User: The target is the acyl carrier protein AcpXL from Gammaproteobacteria: MTTLERLQALLVKHNQVTHGDLVPAASLEALGLDSMDTIDLLFNIEDEFNITVPRDQAPLKTLQDVVDYIDRLVSEQHVQPAIEERGP

The starting binder is a nanobody, numbered sequentially along its chain: QVQLVETGGGLVQAGGSLRLSCATSGFTYDNYLMGWYRQAPGKERELVASIRSDGRTMYADSVKGRFTISRDNAKNTISLEMNSLKPDDTAVYYCNIRPTGSSRSSNWGQGTQVTVSS

Folding the sequences together gives this model.
Amino acid sequence: MTTLERLQALLVKHNQVTHGDLVPAASLEALGLDSMDTIDLLFNIEDEFNITVPRDQAPLKTLQDVVDYIDRLVSEQHVQPAIEERGP
Amino acid sequence: QVQLVETGGGLVQAGGSLRLSCATSGFTYDNYLMGWYRQAPGKERELVASIRSDGRTMYADSVKGRFTISRDNAKNTISLEMNSLKPDDTAVYYCNIRPTGSSRSSNWGQGTQVTVSS
């Protein structure tokens, strides 16, 4: 499955949104996701993609922005699965 | 029915500290997200800290490093430790709790006023 398809499945499962509304250009705000919904989504993304989202809060606006961010984090983090984490 | 009671607000000088508490009752969620919001006069309510039932946290940039959210599992309470307070932190602070995957946001308490004087 593509990153977009996996993200769409998470949103349908956990955020009570309709799959047909989940086009790449869809605004997260227009989908009815408030700040707490967005944070919960980010934690669900961490679990689904086995990544860690940095504590810096990224200003993500559309579903495609989220897809691009996930793809970047997966690319960066899955190259080093066995290496110890580094503090700040 | 879920009830939320915010306590711990008050008047404090800049650089000071406060601890807010949110007592919840009627809550039976296994998986939830809880957050502290604040609303200053003339501004929209904004989320400043959140904690998920698995312990993961997130903070707004404006409070990162100064505020700490924590959960007391035994007491169904969520605390917000507020250090290095600034006048810009002046607001009514609210807690909110909801089950994971819920968009329900209508369960607001009365809030607790935090006033930071310069």

Where does it sit?

Expert: Mainly on a target helix where greasy Met36, Ile39 and Phe43 lie among acidic Asp37, Asp40, Glu46 and Asp47. All structures and binding outcomes here are predicted by a model, not measured.

User: Is binding preserved in the R98K variant?

Expert: Preserved and improved, by prediction. In CDR3, Arg98 forms salt bridges with target Asp34 and Asp37, while Lys98 pairs with Asp40. Both lie against target Met36. Binder Arg104 takes over Asp34, so the gain may come from sharing out the acids. This becomes the baseline.

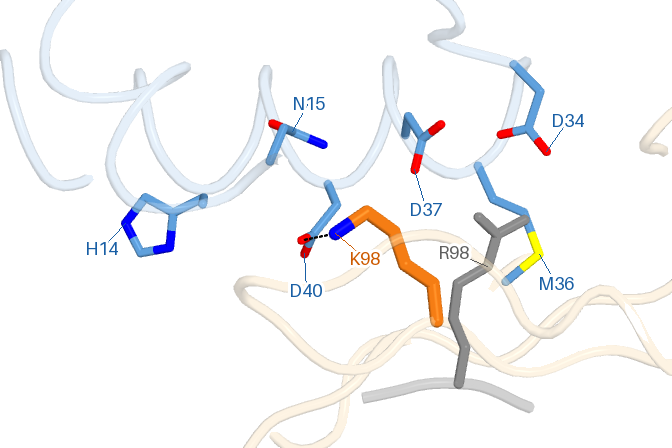
R98K near target Asp34, Asp37 and Asp40, with the old side chain gray, the new orange and target residues blue. In every panel, a dashed line is a polar contact in that particular model; the text follows the consensus of the predictions, so the two can differ.

User: How does N96Y rate?

Expert: Harmful, the model suggests. In CDR3, Asn96 only grazes target Met36. Tyrosine rests against it, but binder Arg104 loses both Asp34 and Met36, which may outweigh the added packing.

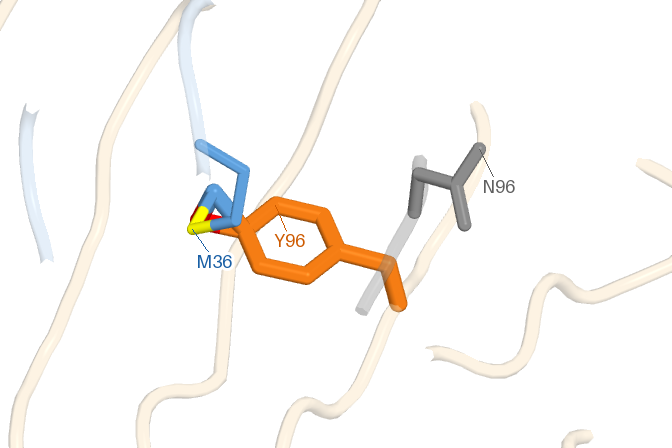
N96Y beside target Met36.

User: Is T57R with S102Y a gain, a loss or neutral?

Expert: A predicted gain. Position 57 in CDR2 hardly reaches the target either way. In CDR3, Ser102 skims target Asp37, whereas Tyr102 packs against His14. That ring contact is a plausible cause, though neither replacement is tested alone. Both join the baseline.

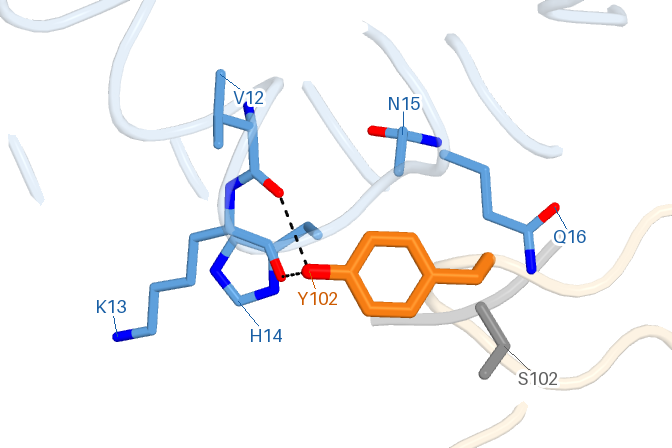
S102Y near target Lys13, His14 and Asn15.

User: Is the binder improved by G35Y with R52F?

Expert: It appears not; predicted binding is far worse, with no reliable pose. Arg52 in CDR2 pairs with target Asp40, hydrogen-bonds to Asn44 and lies on Phe43. Phenylalanine cannot supply those polar links, and tyrosine at 35 in CDR1 may crowd target Met36. Either could be responsible.

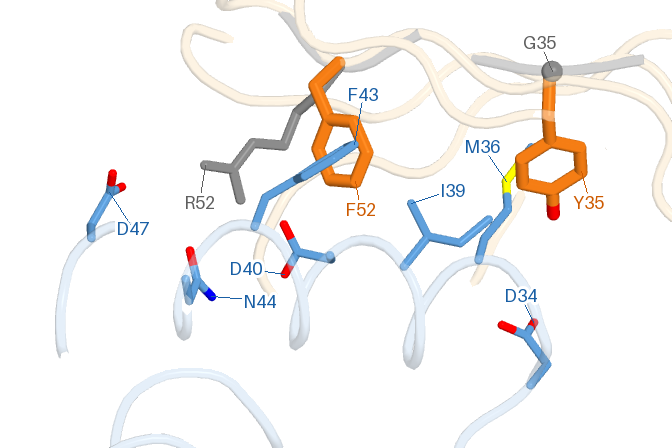
R52F and G35Y laid onto the earlier pose, near target Met36, Asp40 and Phe43.

User: Does binding survive L33V with S50V?

Expert: It is predicted to weaken. Leu33 in CDR1 spans target Met36, Ile39 and Phe43; the shorter valine reaches Met36 and Asp40. Val50 in CDR2 adds packing on target Ile39, perhaps too little to compensate.

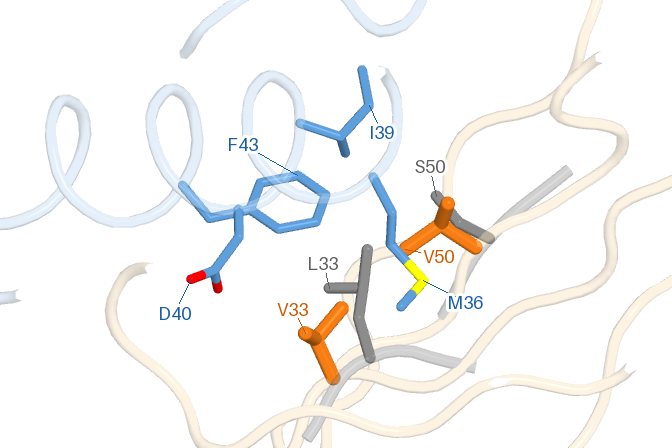
L33V and S50V near target Met36, Ile39 and Phe43.

User: How would you rate T100I?

Expert: Neutral, as modelled. Threonine and isoleucine at this CDR3 position both rest on target Asp40, which offers a greasier side chain little. The baseline stays.

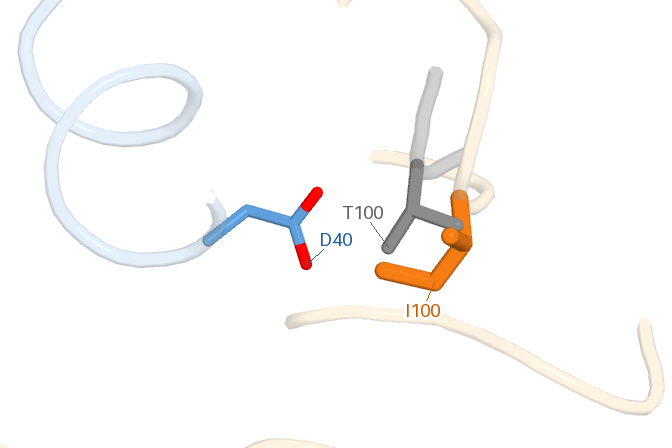
T100I beside target Asp40.

User: Which label fits R104K: gain, loss or neutral?

Expert: Neutral, by prediction. In the current baseline, Arg104 in CDR3 merely brushes target Gln16 and Gly32. Lysine keeps the charge but makes no lasting contact, and it is not adopted.

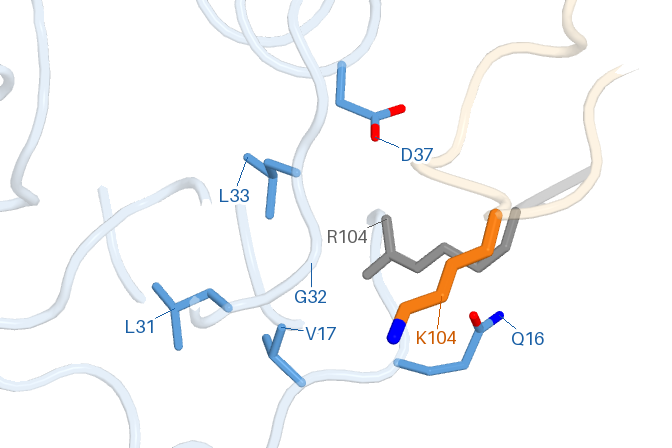
R104K near target Gln16 and Gly32.

User: Do R56Y and R57M improve the binder?

Expert: Apparently not; computed binding falls sharply, and no convincing pose emerges. Arg56 in CDR2 lies on target Phe43, hydrogen-bonds to its backbone and bridges Glu46 and Asp47. Its neighbor Arg57 scarcely meets the target, making 56 the likelier culprit.

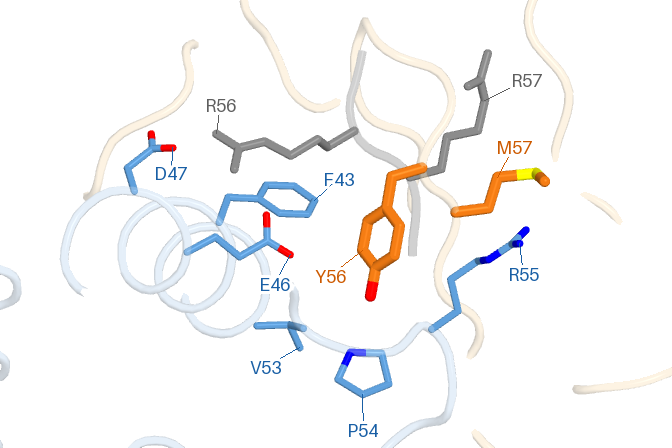
R56Y and R57M near target Phe43, Glu46 and Asp47.

User: Is binding preserved with R56V alone?

Expert: No, it is predicted to drop greatly, again without a trustworthy pose. Changing this position is enough by itself. Valine lacks both the reach and the charge to engage target Glu46 and Asp47.

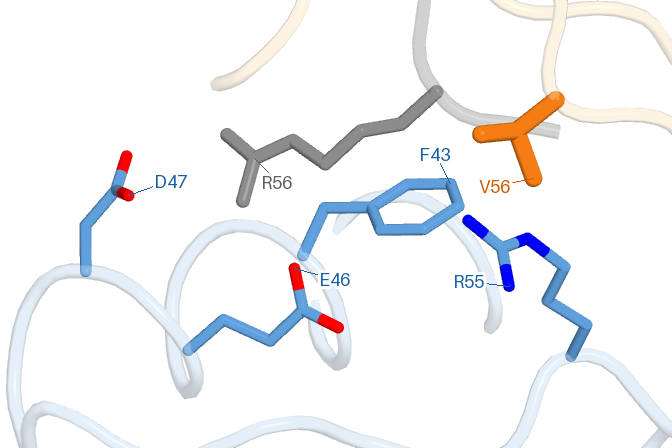
R56V near target Phe43, Glu46 and Asp47.

User: What is the rating for S50I?

Expert: Most likely neutral, the model says. Ser50 grazes target Ile39, while isoleucine packs against it and Met36. Binder Leu33 loses Ile39, however, so one contact may simply replace another. Serine stays.

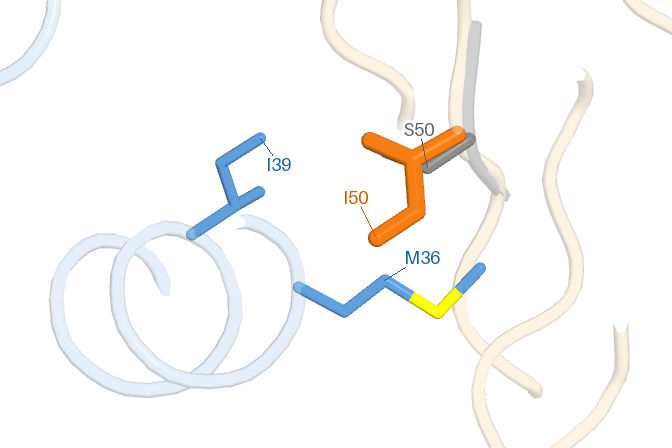
S50I near target Met36 and Ile39.

User: Gain, loss or neutral for P99A with T100I?

Expert: A computed gain. Position 99 makes no stable contact either way, but residue 100 moves from target Asp40 to Lys13 and His14, and binder Lys98 gains a hydrogen bond to the His14 backbone. Since T100I alone is neutral, removing the rigid proline may let CDR3 settle differently. Both enter the baseline.

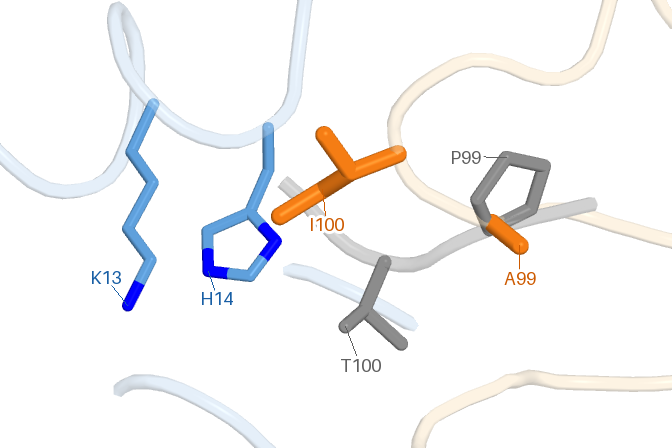
T100I and P99A near target Lys13 and His14, with the old binder laid onto the new pose.

User: Is the binder better with D54N and R56S?

Expert: It seems not; predicted binding is much worse, with no dependable pose. Asparagine at 54 in CDR2 removes a negative charge near target Asp47, which could ease repulsion. But serine gives up the Arg56 salt bridges, the probable cause given R56V.

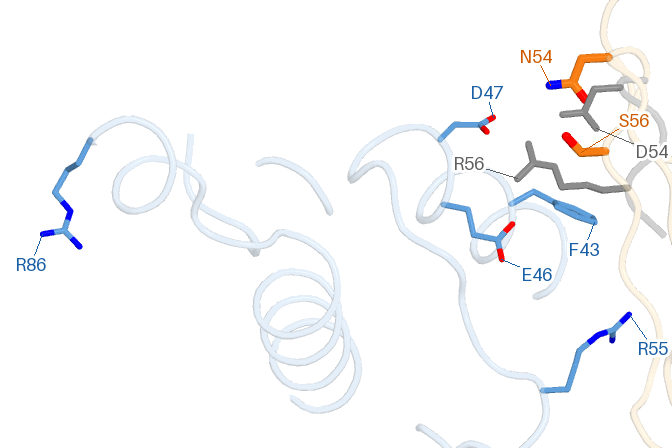
R56S and D54N near target Phe43, Glu46 and Asp47.

User: Does the S50D variant keep its binding?

Expert: No, the prediction is a large loss, and the model cannot place it confidently. Ser50 sits at the edge of target Ile39. Isoleucine is tolerated there, so the trouble is probably burying a negative charge against a greasy patch ringed by acids.

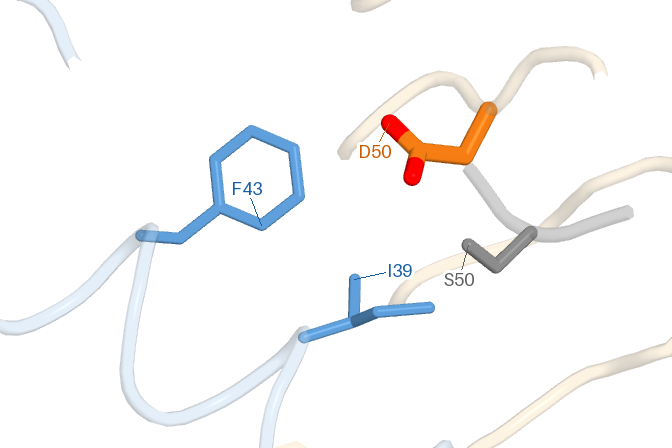
S50D near target Ile39 and Phe43.

User: How do M58Q and I97Y rate together?

Expert: Very harmful, by prediction. Met58 in CDR2 covers target Ile39, Phe43 and Arg55. Polar glutamine gains a hydrogen bond to the Arg55 backbone but loses Phe43. Position 97 in CDR3 only skims target Met36 either way. The lost packing may matter, though tyrosine could also disturb the loop.

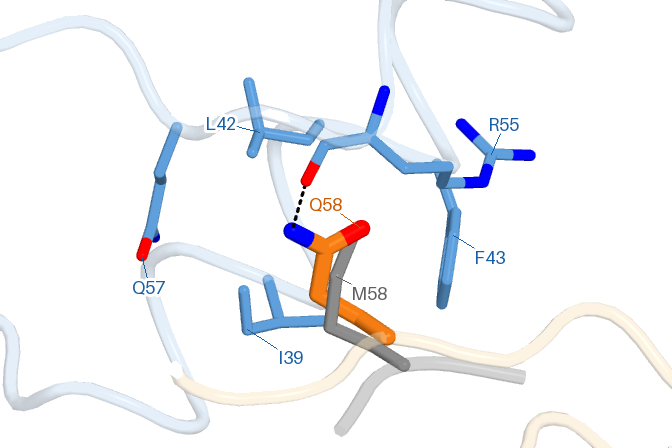
M58Q near target Ile39, Phe43 and Arg55.

User: How would you label G35A?

Expert: A predicted loss. Alanine presses on target Met36, which glycine hardly reaches. Binder Lys98 gains a salt bridge to Asp40 but loses hydrogen bonds to His14 and Asn15. Even a methyl group may shift the fit here.

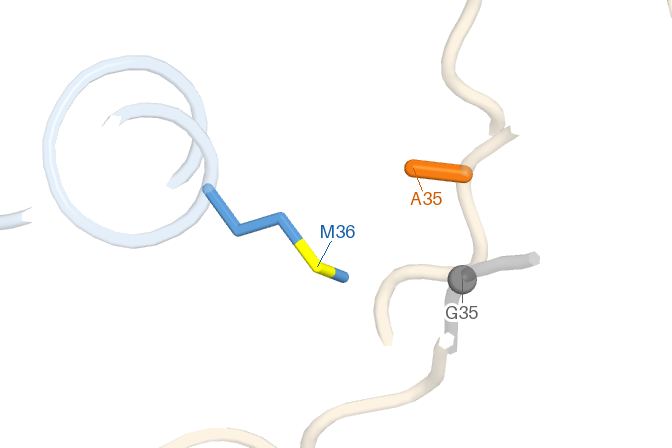
G35A beside target Met36.

User: Is the binder improved by K98H with R104I?

Expert: It appears not; modelled binding worsens greatly. His98 keeps the packing and hydrogen-bonds to target Asp40, but loses lysine's links to His14 and Asn15 and its Asp37 salt bridge. Arg104 bridges target Asp34 and Asp37 in this baseline, while isoleucine holds no contact. Losing both positive charges probably explains it, though their shares are unknown.

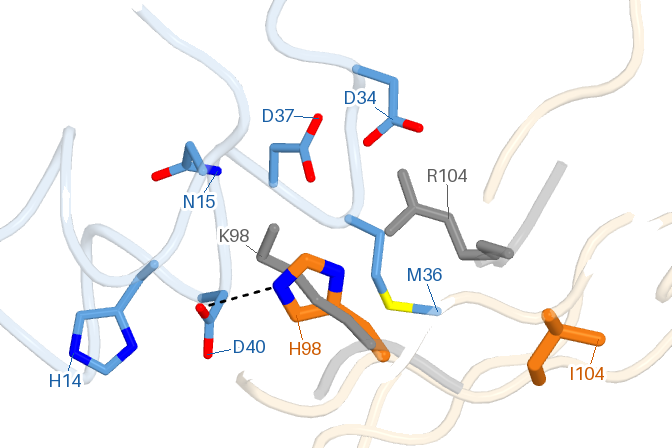
K98H and R104I near target His14, Asp34 and Asp37.

User: Which design comes out best?

Expert: The one carrying T57R, R98K, P99A, T100I and S102Y, with a confident modelled interface and predicted binding far better than the start: QVQLVETGGGLVQAGGSLRLSCATSGFTYDNYLMGWYRQAPGKERELVASIRSDGRRMYADSVKGRFTISRDNAKNTISLEMNSLKPDDTAVYYCNIKAIGYSRSSNWGQGTQVTVSS

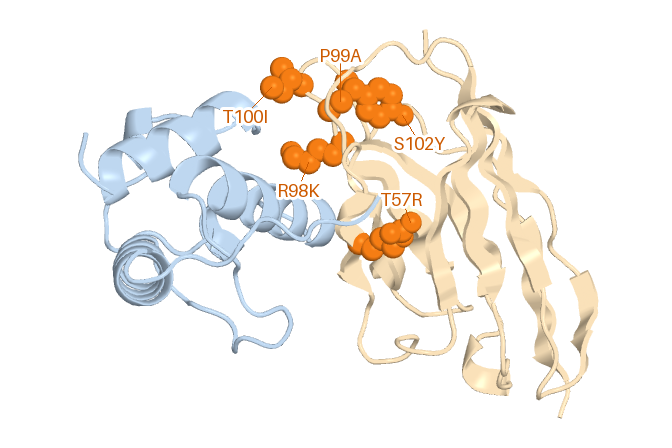
The final complex, with the target pale blue, the binder pale orange and changed side chains as orange spheres.

User: So what does this target want from a binder?

Expert: The predictions favor a greasy center flanked by long, positive side chains. Binder Leu33 and Met58 cover the target's Met36, Ile39 and Phe43 patch, with framework Tyr37 and Leu47 also on Met36. Binder Arg56, facing Glu46 and Asp47, has the clearest support. Arg52 pairs with target Asp40 and Asp47, while Lys98 and Arg104 serve Asp37 and Asp34. Isoleucine at 100, alongside alanine at 99, adds packing on target Lys13 and His14.

They disfavor stripping those positive charges, placing an acid at binder position 50, or enlarging Gly35 or Asn96. Extra contact with target Met36 does not by itself improve predicted binding.